Q: The target is an HTH IS21-type domain-containing protein from Actinomycetota, possibly just one domain of it: MELYQSIRNAVSKEGLSIRATAKEFKVHRREVRRALASAIPPERKTTIKMRPKLGPYESTIRAWLTEDLKVPKKQRHTATRIWQRLVDECGADVSVSAVRVMVRELRS

The starting nanobody, numbered sequentially like the target, is: DVQLQESGGGLVQAGGSLRLSCAASGSVSSLNVMGWWRQAPGKEREFVARIDNYGDIKLADSVKGRFTISIDSAENTLALQMNRLKPEDTAVYYCFALRGTIYWGQGTQVTVSS

Modelled complex:
Amino acid sequence: MELYQSIRNAVSKEGLSIRATAKEFKVHRREVRRALASAIPPERKTTIKMRPKLGPYESTIRAWLTEDLKVPKKQRHTATRIWQRLVDECGADVSVSAVRVMVRELRS
Amino acid sequence: DVQLQESGGGLVQAGGSLRLSCAASGSVSSLNVMGWWRQAPGKEREFVARIDNYGDIKLADSVKGRFTISIDSAENTLALQMNRLKPEDTAVYYCFALRGTIYWGQGTQVTVSS
Repeated sequence: MELYQSIRNAVSKEGLSIRATAKEFKVHRREVRRALASAIPPERKTTIKMRPKLGPYESTIRAWLTEDLKVPKKQRHTATRIWQRLVDECGADVSVSAVRVMVRELRS
Repeated sequence: DVQLQESGGGLVQAGGSLRLSCAASGSVSSLNVMGWWRQAPGKEREFVARIDNYGDIKLADSVKGRFTISIDSAENTLALQMNRLKPEDTAVYYCFALRGTIYWGQGTQVTVSS
């Protein structure tokens, strides 16, 4: 399920306010409003580009996920592990939620 | 591939300054992040500073106000200006660069005498 659909579900099915949904998904309120206004989900690449703090690390995340294909599934990175490596090895200042979204998009 | 060469290390008295440089060569287009780590004897590597291709800077709390990071994109040279050095800053300083893969320099020794 794409991020915009998850945001729409939080508002429509779970009854969260725009403010609460923005907090839950760690996005700006205008992004929540954009999701509610859109009938067509954005492309996965477009969603990734809307997170500029993570942009410098996208190619590294792709490389790590590609390396994962060479090992058994139990040894592959979780999104949280990728986030930890970005912070610990690369000095990234990014949220784990943003990394989870990008990893989900890159794996699909 | 990217090759990183550090320079500028040495021995300095406490309170003094040093400027480290890291020259990047090889396939240097699209370097997304460059920065510095350090490792003191018997300790784990410690993040020092990085700058990304948007110009965003992060410094470790232990060096804020004393260290400045910059990049000369025309020469692909990263610099670390280290002021008001303390004995606790003694370490091997490693340059790193991110282009899909993390590239590391060989390290340069910085020694701060009290």

A: Every structure and binding outcome here is a prediction, and nothing has been measured.

Q: The first mutant is K58G. The binder's K58, in CDR2, only grazes the target loop at G91, A92 and D93. What happens?

A: The substitution is expected to reduce affinity. No reliable binding pose emerges, and such light contacts hardly explain why, though glycine may make the binder's backbone too flexible.

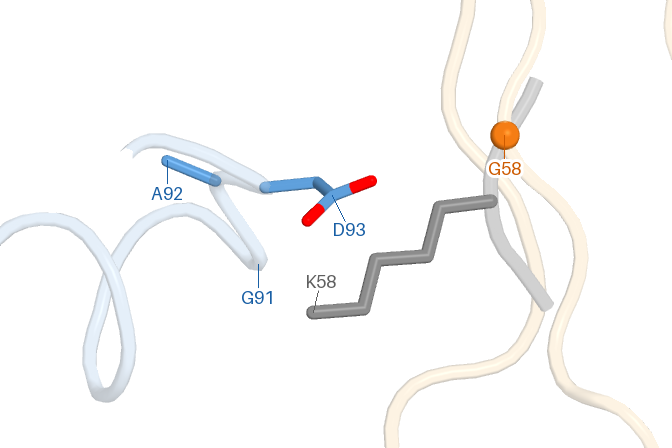
K58G near target G91, A92 and D93, with the old side chain gray, the new one orange and target residues blue. Dashes in these pictures mark polar contacts in a single prediction; the text goes by what most predictions agree on, which may be fewer bonds.

Q: What about L98H? This CDR3 leucine rests against target Y57, T60 and C90.

A: The calculation disfavors it and cannot place the binder with confidence. That patch is largely nonpolar, so it probably suits leucine better than a polar ring.

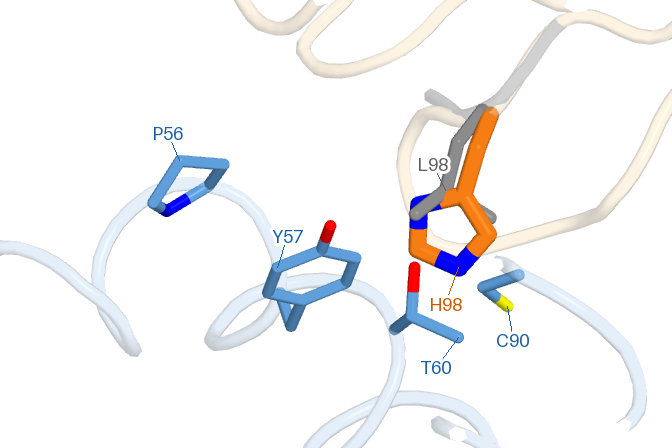
L98H overlaid on the earlier pose, with target P56, Y57, T60 and C90.

Q: Also in CDR3, the binder's F96 lies against target C90. How does F96R fare?

A: The modelled interface deteriorates, leaving no dependable pose. A flexible, charged arginine is likely a poor replacement for an aromatic face over cysteine.

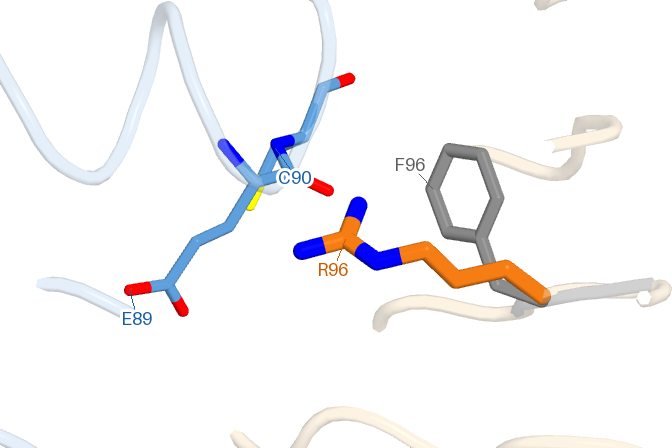
F96R overlaid on the earlier pose, with target E89 and C90.

Q: Next is R50F + L98F. In CDR2, R50 touches target G91 and hydrogen-bonds to its backbone, while L98 meets target Y57, T60 and C90.

A: The pair is expected to reduce affinity, and the pose becomes uncertain. Phenylalanine cannot make arginine's hydrogen bond and may crowd the leucine's site, but either substitution could be responsible.

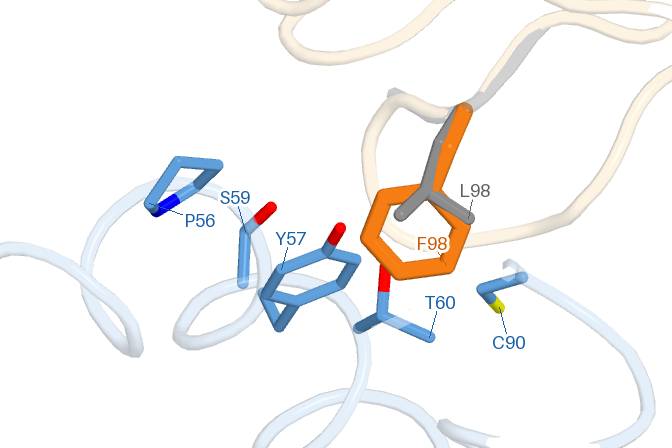
L98F overlaid on the earlier pose, with target P56, Y57, S59, T60 and C90.

Q: And R50K + F96A, changing the binder's contacts with target G91 and C90?

A: This mutant is disfavored by the calculation, with no convincing pose. Lysine keeps the charge but has a different reach, and alanine gives up the ring over C90. Their effects cannot be separated.

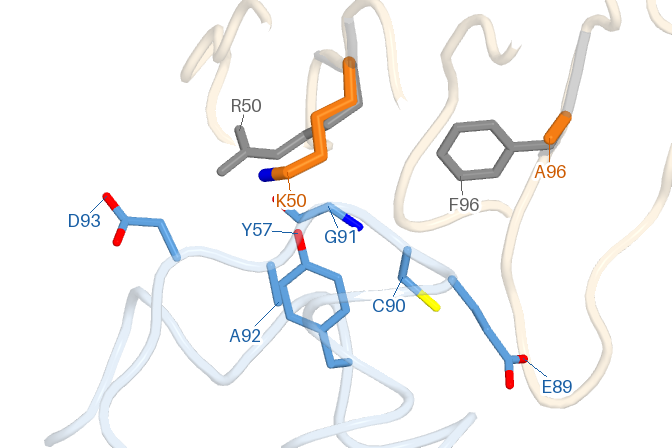
R50K + F96A overlaid on the earlier pose, with target Y57, E89, C90, G91, A92 and D93.

Q: What does L98S do to the leucine's contact with target Y57, T60 and C90?

A: The modelled interface deteriorates, and the binder has no clear placement. Small, polar serine, like histidine, probably fails to supply the nonpolar surface this patch needs.

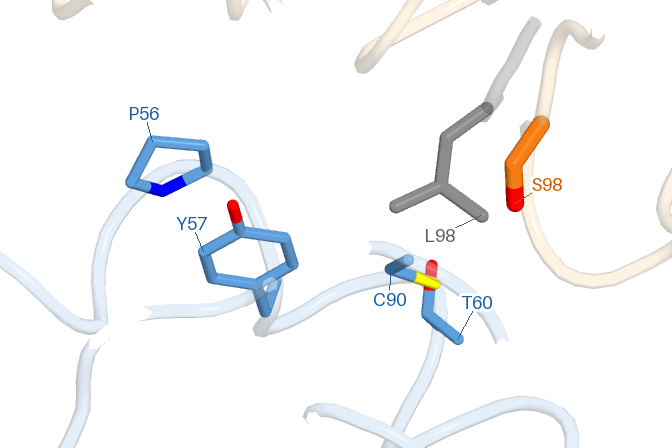
L98S with target P56, Y57, T60 and C90.

Q: How about F96W, at the ring lying on target C90?

A: It is expected to enhance affinity and becomes the running best. W96 still covers C90, perhaps more fully with its larger ring. Binder I102 loses contact with C90, and R50 stops packing against target G91 while keeping the hydrogen bond.

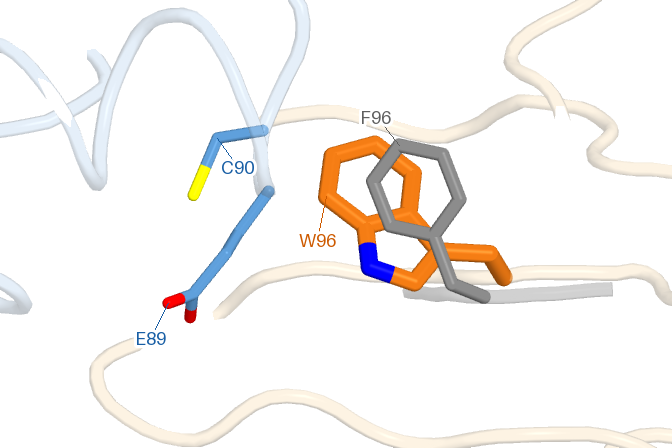
F96W with target E89 and C90.

Q: With W96 in place, what about R50F alone? The arginine donates a hydrogen bond to the backbone of target G91.

A: The calculation strongly disfavors it and finds no trustworthy pose. Phenylalanine has no side-chain donor, which suggests that this bond helps anchor the binder.

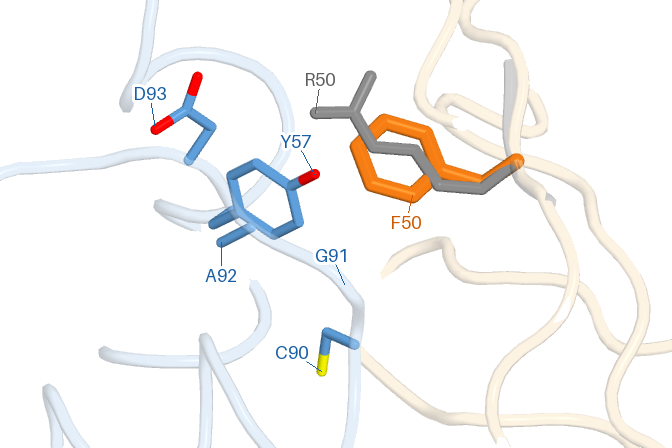
R50F overlaid on the earlier pose, with target Y57, C90, G91, A92 and D93.

Q: The binder's N53, in CDR2, just brushes target P56. What comes of N53L?

A: Predicted affinity is about the same, so the running best keeps asparagine. Leucine makes no consistent contact with the target, suggesting that this position is peripheral.

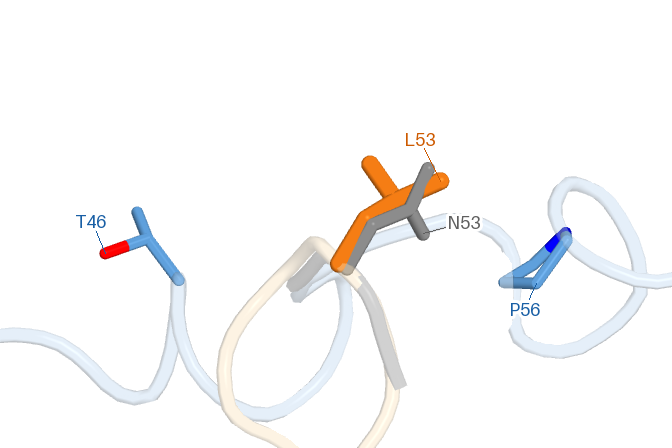
N53L with target T46 and P56.

Q: What about K58T, where the lysine lightly touches target G91 and A92?

A: The modelled interface deteriorates sharply, with no reliable pose. Glycine and threonine both shorten the side chain and remove its charge, so reach or charge may matter more than the faint contacts imply.

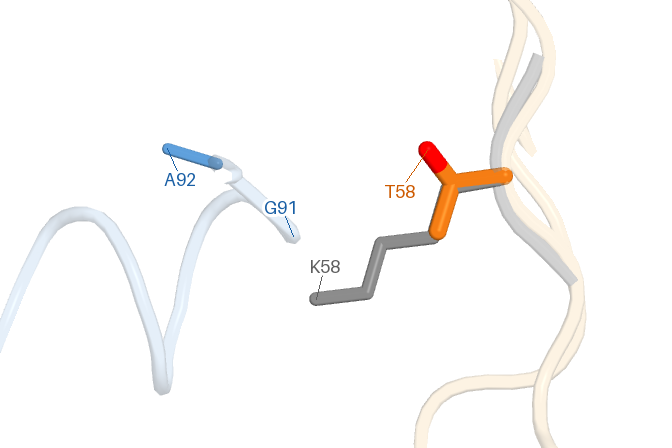
K58T overlaid on the earlier pose, with target G91 and A92.

Q: L98H now goes into the W96 design, where the leucine still sits against target Y57, T60 and C90. What is the result?

A: It is expected to reduce affinity greatly, and again the pose is uncertain. The nearby tryptophan apparently cannot make up for a polar residue on this patch.

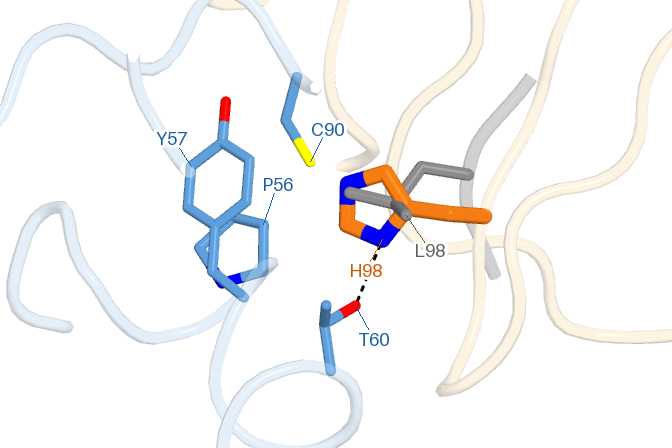
L98H with target P56, Y57, T60 and C90.

Q: And W96Y, replacing the tryptophan on target C90?

A: Tyrosine is disfavored by the calculation, so tryptophan stays. Y96 keeps the packing and even adds a hydrogen bond to the C90 backbone. Broad ring coverage seems to be worth more here than that bond.

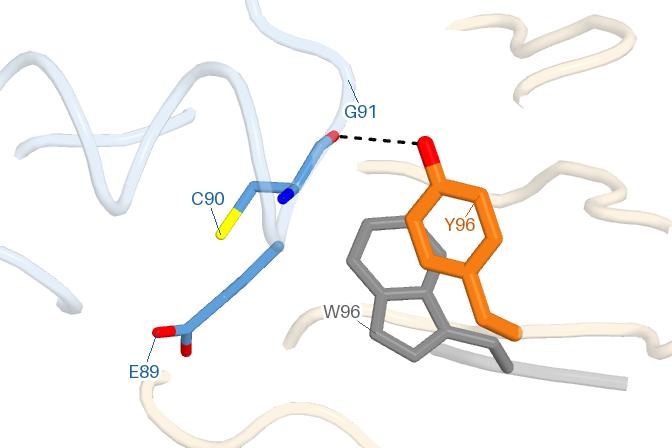
W96Y with target E89, C90 and G91.

Q: The binder's D52, in CDR2, sits against target P56. What does D52T do?

A: The modelled interface improves, making F96W + D52T the running best. T52 keeps the proline contact. Elsewhere, binder D56 now packs against target K53 and forms a salt bridge with it, and binder K58 hydrogen-bonds to the backbone of target A92. A small, neutral side chain probably suits the nonpolar proline better than a carboxylate and may let CDR2 settle closer.

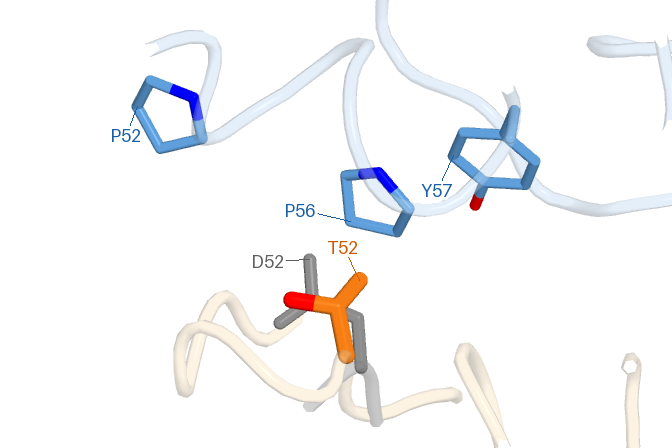
D52T with target P52, P56 and Y57.

Q: Next comes V33L + T52M. V33, in CDR1, touches target Y57, and T52 touches target P56.

A: Together they are expected to reduce affinity substantially, and no credible pose remains. Both side chains grow and may crowd this target helix, though neither can be blamed individually.

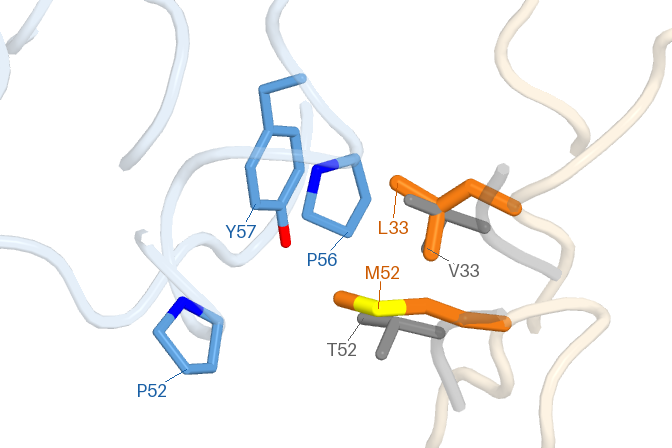
V33L + T52M with target P52, P56 and Y57.

Q: What about N32D + N53K in the binder? N32, in CDR1, lies against target P56 and hydrogen-bonds to target S59, while N53 skims P56.

A: The calculation favors the pair, and both join the running best. D32 keeps the asparagine's contacts, binder K53 still only skims P56, and binder G100 loses its backbone hydrogen bond to target T60. These contacts do not explain the gain. Aspartate may accept the serine's hydrogen bond more strongly, but neither substitution is tested alone.

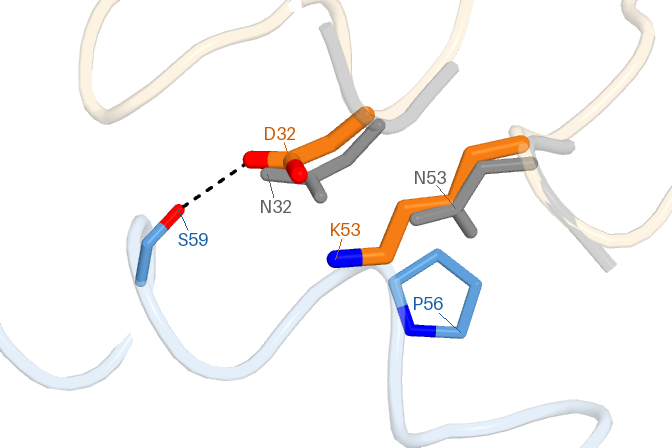
N32D + N53K with target P56 and S59.

Q: And V28I + K58R? V28, in CDR1, has no lasting target contact, while K58 hydrogen-bonds to the backbone of target A92.

A: The modelled interface is essentially unchanged in quality, and neither substitution is kept. I28 makes no steady contact either, and R58 bonds to the backbone of target G91 instead. This fits the idea that a long, positive side chain is what position 58 needs.

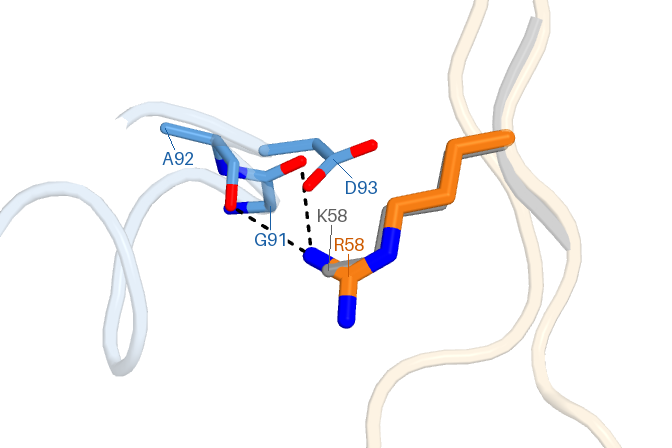
K58R with target G91, A92 and D93.

Q: What does S29L do? This CDR1 serine has no regular contact with the target.

A: The calculation is indifferent to it, and serine stays. Leucine also finds no stable partner, so its added nonpolar surface probably goes unused.

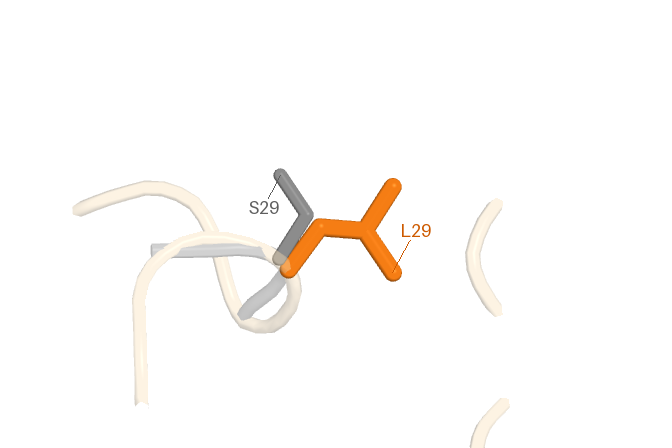
S29L with the old binder overlaid on the new pose and no target residue close enough to draw.

Q: Which design is best overall?

A: It carries N32D + D52T + N53K + F96W. The calculation strongly favors it over the start and models its interface with confidence. Its sequence is: DVQLQESGGGLVQAGGSLRLSCAASGSVSSLDVMGWWRQAPGKEREFVARITKYGDIKLADSVKGRFTISIDSAENTLALQMNRLKPEDTAVYYCWALRGTIYWGQGTQVTVSS

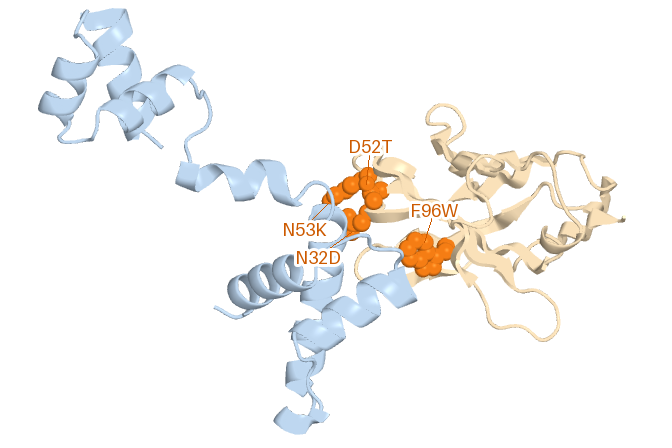
The final complex, with the target pale blue, the binder pale orange and the side chains that differ from the start as orange spheres.

Q: What does this target want from a binder?

A: The predictions favor nonpolar cover for the helical patch at target Y57, T60 and C90. Leucine suits binder position 98, and tryptophan does better at 96 than phenylalanine or tyrosine. Binder V33 also meets Y57, while framework W37 and F47 rest on target E89 and G91, though these framework residues are never varied.

Around target P56, the calculation prefers a small, neutral threonine at binder position 52, with binder D32 and Y54 alongside. Binder D32 and the G100 backbone hydrogen-bond to target S59, and binder D56 pairs with target K53.

The target loop at G91 and A92 appears to want long, positive hydrogen-bond donors for its backbone. That means lysine or arginine at binder position 58, and arginine at 50, which also bonds to target Y57 in the final model.

The predictions argue against histidine or serine at binder position 98, arginine at 96, phenylalanine at 50, short uncharged residues at 58, and enlarging 33 and 52 together. Adding nonpolar bulk at peripheral binder positions 28, 29 and 53 brings no predicted benefit.